Mutations in a minibinder against a colicin immunity protein

Target, a colicin immunity protein from Pseudomonadota (possibly one domain of it): MNIDHQRRYESPDDFFVLGGSVVMKVSADPAIAICVAAAEHGLVVARIEGGIWHNSGFEARLDCIWDGVDPPVDRRTTEQNNCAAADFVRSERKLHDAFVITAPPMAGWCSSYKPRKQ

Starting minibinder, 93 residues: MKSFSEIVREQAEKYVKRFEKRLRLSGIPVKLELIDSEVSDDLPVNRLKYYGETENYKVSLEIMVSKESVEKYGPLAAKVKESVEEKPKEKNQ

Folding the sequences together gives this model.
């Protein structure tokens, strides 16, 4: 499945269905919903980056950035972290209308990642 | 006082590291290399293009910074085009 890099997405379901972590630009309200729902999907919000959406694409604001916890982390930590992530977006939406959410598995990539060539 | 092109180079380097971390957090440990640029104090828009790939992914990043944005009130703003494409996989079995 491919994410459209020239689109600001309005549906939190698209984020989870398409695997929007890292690349999907979403509006503020979907971004909040994604943060709140992410723990149910086994995801920890490790980073949020915000900016302004223009007709011709995304203007990233280097001063609109939030760092969460890095996986691996447990469910309770994930839930607390993701609530703080949602609060960040609520605060930032006054000035910024597009967000990129990095939400890796809370269990981490190392335990299941195998660059097995053979 | 930093010139426009110095601000652009600094902002681009910061954004590249930010994007590389975002990718690393998602299991894509790519190093992005500058492959094209138009950076000058005399241009109204400066542009940099980065590329990198892993065994499984092709990643590109284009950064554009306008003089208007920097002068007006844009401390740390860059227009970006990001692409993360999964390479064709031969095992779907």
């Amino acid at each position: 499945m491919n994410i459209d890099h020239q689109r600001r997405y309005e549906s939190p379901d698209d984020f989870f269905v398409l695997g929007g972590s890292v690349v999907m630009k979403v509006s503020a309200d979907p971004a909040i919903a994604i943060c709140v729902a992410a723990a149910e999907h086994g995801l920890v919000v490790a980073r949020i980056e915000g900016g302004i959406w223009h007709n011709s694409g995304f203007e990233a604001r280097l001063d609109c950035i939030w760092d969460g916890v890095d996986p691996p982390v447990d469910r309770r930590t994930t839930e607390q972290n993701n609530c703080a992530a949602a609060d960040f977006v609520r605060s930032e939406r006054k000035l910024h209308d597009a967000f990129v959410i990095t939400a890796p598995p809370m269990a981490g990539w190392c335990s299941s990642y195998k660059p097995r060539k053979q | 006082m930093k010139s426009f092109s110095e601000i652009v180079r600094e902002q681009a380097e910061k954004y590249v590291k930010r994007f590389e971390k975002r990718l690393r957090l998602s299991g894509i440990p790519v190093k992005l290399e500058l492959i094209d640029s138009e950076v000058s104090d005399d241009l109204p828009v400066n542009r940099l293009k980065y590329y990198g790939e892993t065994e499984n992914y092709k990643v590109s990043l284009e950064i554009m910074v306008s003089k208007e944005s920097v002068e007006k009130y844009g401390p740390l703003a860059a227009k970006v085009k990001e692409s993360v494409e999964e390479k064709p996989k031969e095992k779907n079995q």

The site combines target strands and neighbouring loops. The binder's first helix lies across target Val22, Arg47, Glu49, Leu62 and Thr102, while its fourth strand pairs with the target backbone at Phe58 and Ala60. All structures and binding effects here come from computation, not experiment. Each mutant is built on and compared with the parent, the best design so far, which is replaced only when a mutant improves on it.

1. p.Phe19Trp + p.Lys81Ala is predicted to weaken binding. In the first helix, Trp19 rests against target Val22, which Phe19 only grazes; in the strand, Ala81 gives up a faint contact with target Gln6. Binder Lys79 gains packing, but Arg18, Arg22 and Leu25 each lose some, suggesting that the larger ring may unseat the helix.

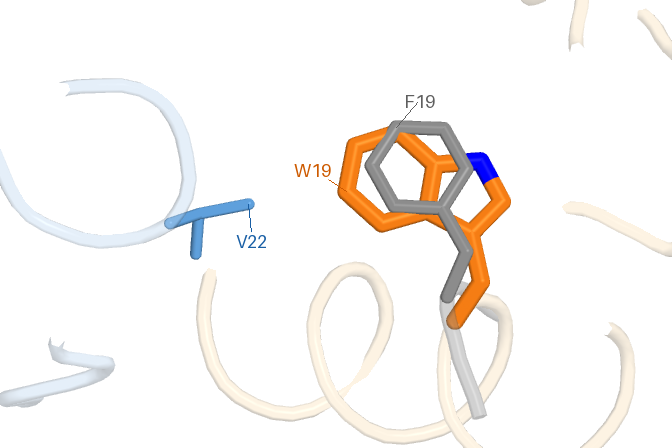
p.Phe19Trp beside target Val22, with the old side chain gray, the new one orange and the target blue. In every panel, a dashed line is a polar contact in that particular model; the text follows the consensus of the predictions, so the two can differ.

2. p.Ala77Ser + p.Lys79Met is predicted to bind better and becomes the parent. On the pairing strand, Ser77 keeps the packing against target Glu59 and adds a hydrogen bond to it. Met79 trades lysine's hydrogen bond to target Ser56 for packing across His54, Gly57, Phe58 and Glu59. Either gain could be responsible.

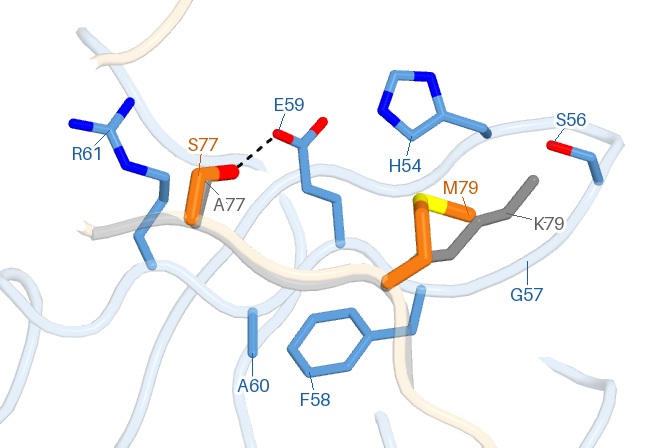
p.Ala77Ser + p.Lys79Met with target His54 and Ser56 through Arg61.

3. With p.Lys21Asn + p.Leu25His, computed binding goes down. Asn21 hydrogen-bonds to target Arg47 and removes a like-charge pairing, but forfeits lysine's salt bridge to target Asp67. Further along the helix, His25 retains the contacts with target Thr102 and Trp109 but not Ala46. Binder Arg18 also loses hydrogen bonds, so the cost may be spread out.

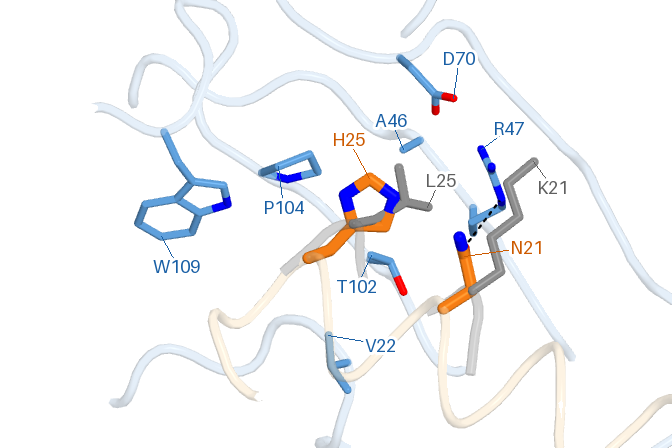
p.Lys21Asn + p.Leu25His near target Ala46, Arg47, Thr102 and Trp109.

4. p.Leu23Asp + p.Met79Ile is a far poorer predicted binder. In the parent, helix residue Leu23 sits against target Val22, and Met79 covers the patch around target Phe58. The mutant cannot be placed reliably, so its contacts are unknown. A charge beside valine or a branched replacement for flexible methionine could each be unfavorable.

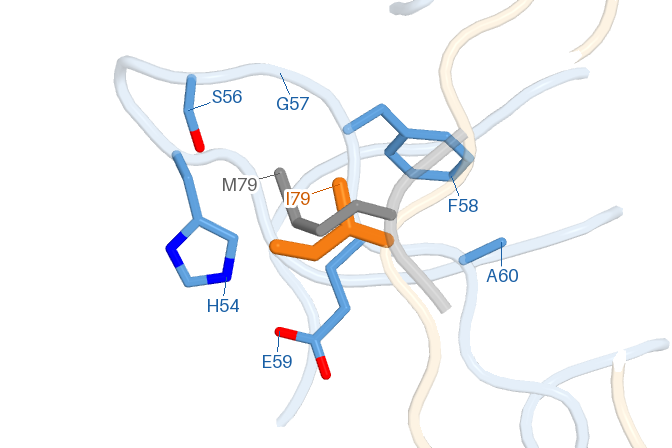
p.Met79Ile with target His54, Gly57, Phe58 and Glu59.

5. Predicted affinity decreases sharply with p.Arg18Trp + p.Ser26Leu. Trp18 still touches target Leu62 and Ile65, but lacks arginine's salt bridge to Glu49 and its hydrogen bonds to the target backbone. Leu26 packs against target Ser21 and Val22, which serine hardly reaches. Losing the helix's polar network probably outweighs that gain.

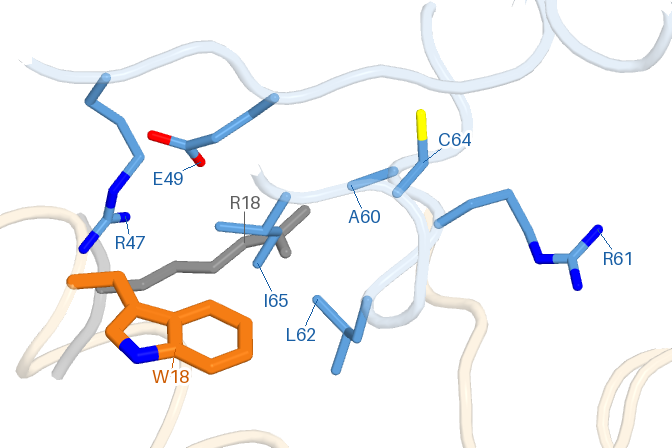
p.Arg18Trp among target Arg47, Glu49, Leu62 and Ile65.

6. p.Leu25Lys is predicted to bind worse. Leucine packs against target Ala46 and Thr102, and its backbone hydrogen-bonds to target Trp109. Lysine instead bonds to the Ala46 backbone and forms salt bridges with target Asp67 and Asp70, close to positive Arg47. The new ion pairs apparently do not repay the lost contacts and added repulsion.

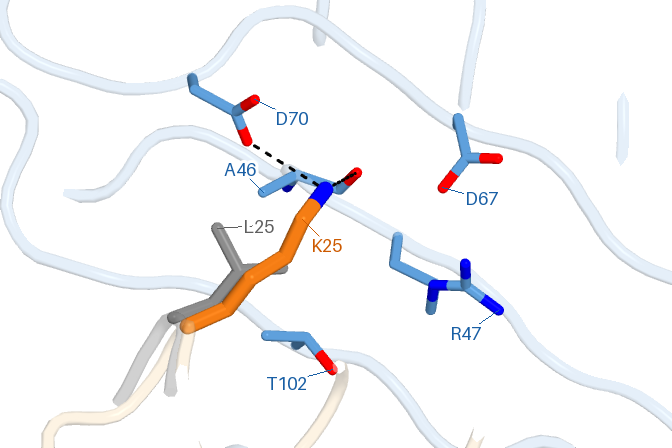
p.Leu25Lys with target Ala46, Arg47, Asp67, Asp70 and Thr102.

7. p.Tyr73His leaves computed binding about the same and is not carried forward. Either ring, in the binder's second helix, only brushes target Glu59 and Arg61, so there seems to be little to gain or lose from the exchange.

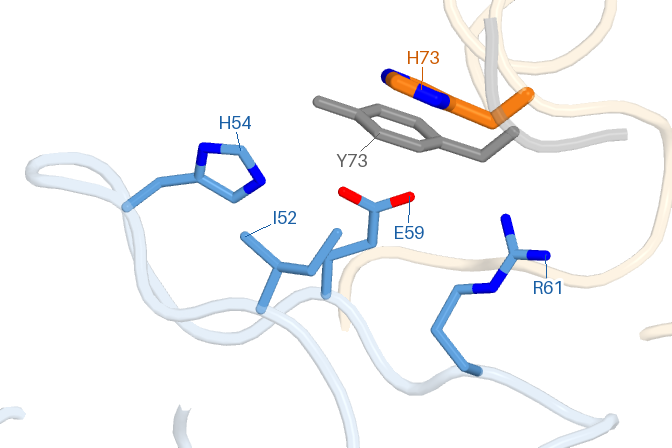
p.Tyr73His near target Glu59 and Arg61.

8. p.Tyr73His + p.Met79Ser is predicted to weaken binding. His73 remains marginal, while short Ser79 scarcely reaches target Phe58 and Glu59 and loses His54 and Gly57. Since p.Tyr73His alone is neutral, the missing methionine packing is the likely cause.

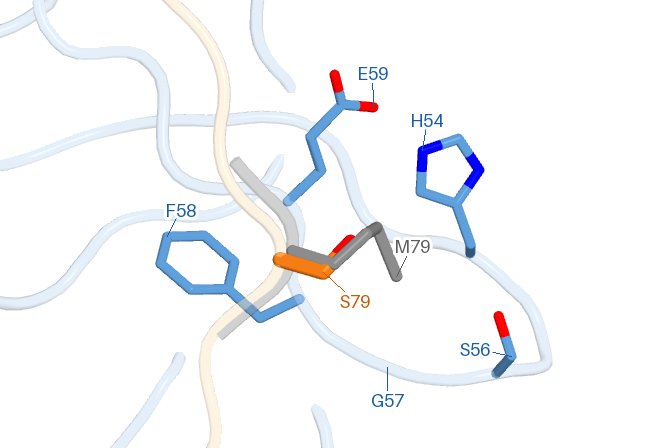
p.Met79Ser with target His54, Gly57, Phe58 and Glu59.

9. Computed binding goes down steeply for p.Ser77Glu + p.Glu82Gly, and no dependable complex emerges. Glu77 would put an acid beside target Glu59, serine's hydrogen-bond partner. Gly82 removes the side chain that bridges to target Lys25 and may loosen the strand. The two effects cannot be separated here.

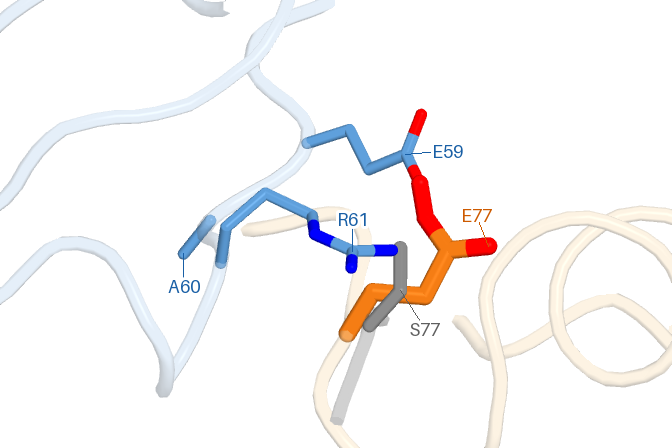
p.Ser77Glu beside target Glu59, Ala60 and Arg61.

10. p.Ala78Ser + p.Val80Tyr is a poorer predicted binder. Ser78 preserves the backbone pairing with target Ala60. Tyr80 still touches Ala60 but loses valine's packing and backbone hydrogen bond with target Phe58, and binder Arg18 sheds hydrogen bonds too. The ring may be too bulky for the strands to pair closely.

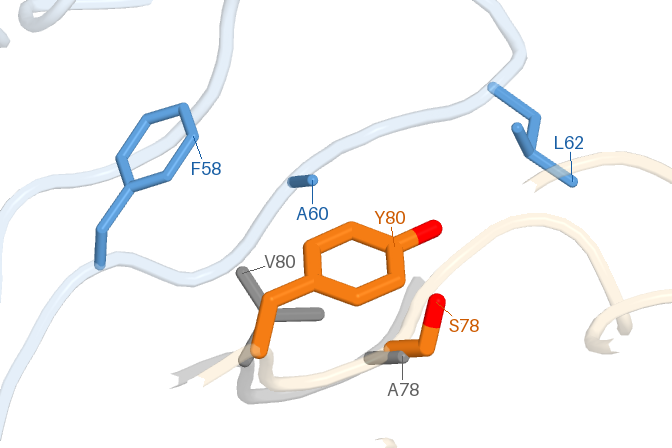
p.Ala78Ser + p.Val80Tyr with target Phe58, Ala60 and Leu62.

11. For p.Leu76Lys + p.Met79Lys, predicted affinity decreases. In the loop before the strand, Lys76 keeps leucine's contacts with target Leu62 and Asp63. Lys79 regains its hydrogen bond to target Ser56 at the expense of methionine's broad packing, and binder Val80 loses contact with target Ala60. A new hydrogen bond from Ser77 to target Arg61 does not appear to compensate.

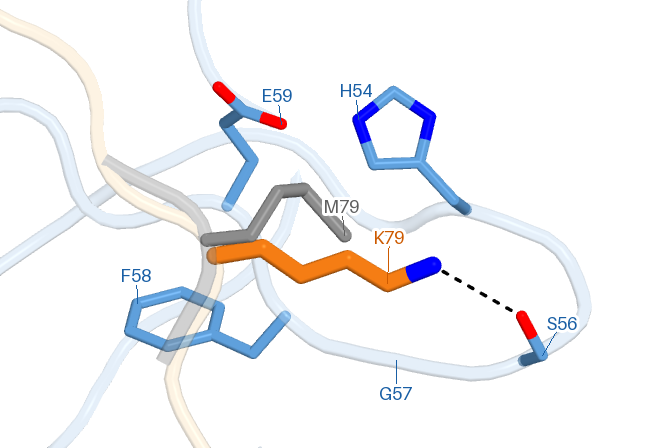
p.Met79Lys with target His54 and Ser56 through Glu59.

12. p.Arg18Trp + p.Val84Gln is predicted to bind much worse, with no trustworthy placement on the target. The mutations remove the arginine that pairs with target Glu49 and the strand valine that rests on target Val23. Both mutants containing Trp18 fare very badly, which points to that position, although neither isolates it.

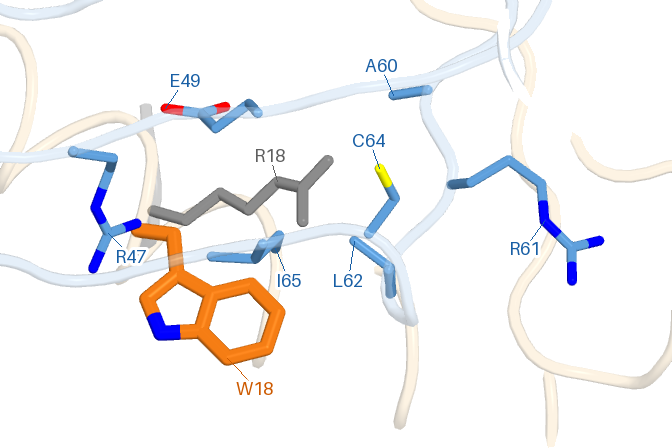
p.Arg18Trp with target Glu49, Arg61, Leu62 and Ile65.

13. p.Leu25Asp is predicted to weaken binding greatly. The backbone hydrogen bond to target Trp109 survives, but packing against Ala46 and Thr102 disappears and the carboxylate lies near target Asp70. Binder Arg18 also loses hydrogen bonds. With both charges unfavorable at position 25, leucine's nonpolar surface seems to be what matters.

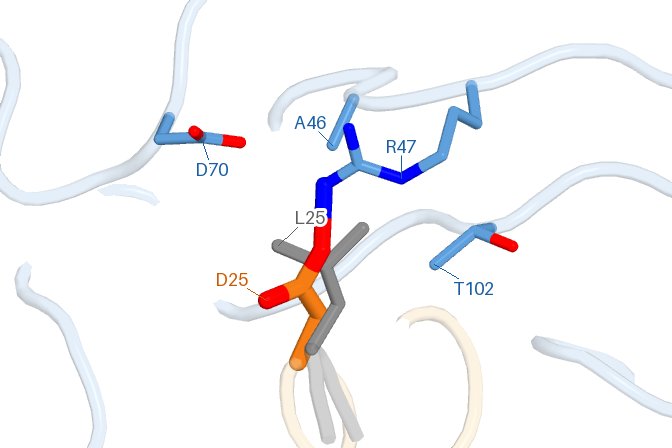
p.Leu25Asp among target Ala46, Arg47, Asp70 and Thr102.

14. With p.Glu82Lys, computed binding goes down markedly. The parent's Glu82 makes a salt bridge to target Lys25 and a backbone hydrogen bond to target His5. The mutant's binding geometry is uncertain, but reversing the charge plausibly turns attraction to Lys25 into repulsion.

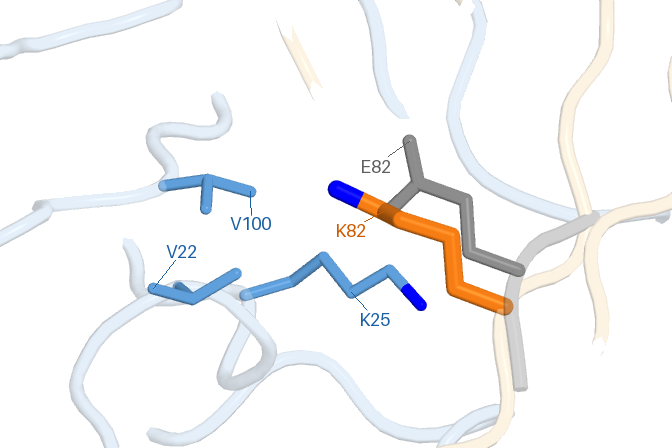
p.Glu82Lys near target Val22, Lys25 and Val100.

15. p.Gln11Ala is a better predicted binder and becomes the parent. Gln11, in the first helix, lies against target Leu62, whereas alanine hardly touches it. The contacts do not explain the gain; alanine's preference for helices is one possibility.

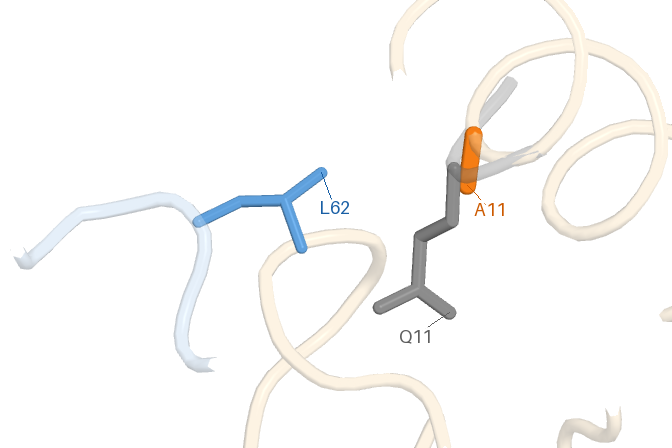
p.Gln11Ala beside target Leu62.

16. Predicted affinity increases with p.Lys21Glu + p.Ser83Glu, and both mutations are kept. Glu21 converts a like-charge pairing with target Arg47 into a salt bridge, though it sits near target Asp70. Glu83 packs against target His5, which serine only skims. Binder Arg18 also shifts, exchanging hydrogen bonds with target Arg47 and Leu62 for one to the Trp66 backbone and a salt bridge to Asp67. Neither mutation can be credited alone.

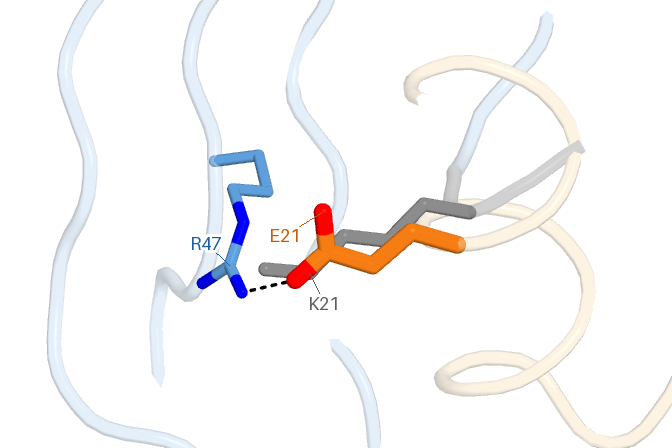
p.Lys21Glu beside target Arg47.

17. p.Phe19Tyr + p.Val80Arg is predicted to bind worse. Phe19 packs against target Val22 in this parent, and Tyr19 largely loses that contact. Arg80 keeps the backbone pairing with target Phe58 and gains a salt bridge to Glu49, but gives up valine's packing against Phe58 and Ala60. Binder Arg18 loses its bond to target Trp66. Again, a new ion pair seems not to offset lost packing.

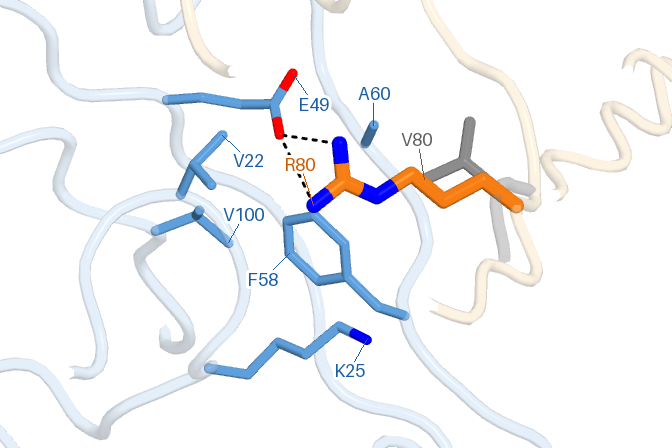
p.Val80Arg with target Glu49, Phe58 and Ala60.

The best design overall is mutant 16, carrying p.Gln11Ala + p.Lys21Glu + p.Ala77Ser + p.Lys79Met + p.Ser83Glu. It is predicted to bind far better than the start, and its interface is modelled with confidence.

Final sequence: MKSFSEIVREAAEKYVKRFEERLRLSGIPVKLELIDSEVSDDLPVNRLKYYGETENYKVSLEIMVSKESVEKYGPLSAMVKEEVEEKPKEKNQ

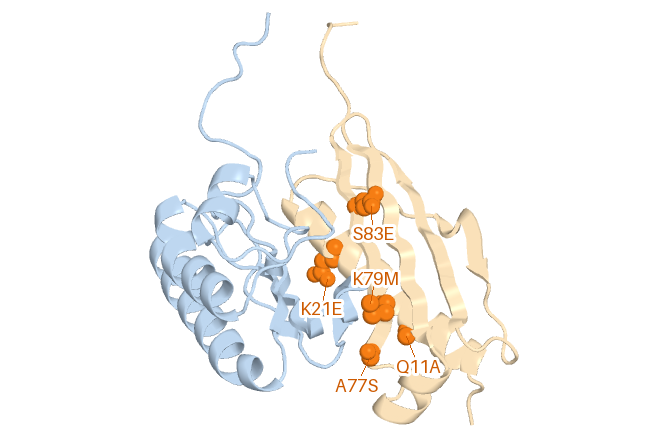
The final complex, with the target pale blue, the binder pale orange and side chains that differ from the start as orange spheres.

The predictions favor a binder whose residues 76, 78 and 80 pair through their backbones with target Leu62, Ala60 and Phe58. Along this stretch they favor a small hydrogen-bond donor at 77 facing target Glu59, a long, flexible, nonpolar side chain at 79, and compact valine at 80. Of these, Met79 has the clearest support. Glutamate is strongly preferred to lysine at binder position 82, although its salt bridge to target Lys25 is absent from the final model.

On the binder's helix, the predictions favor arginine at 18 to engage target Glu49, nonpolar residues at 19 and 23 against target Val22, leucine at 25, and alanine over glutamine at 11. Glutamates at 21 and 83, facing target Arg47 and His5, are favored as a pair. The changes to avoid are a charge at 25 or a charge reversal at 82 and, on the less direct evidence of combined mutations, bulky replacements at 18, 19 or 80 and polar ones at 79. Where a mutant gives up nonpolar packing at 25 or 80 for a salt bridge, computed binding goes down.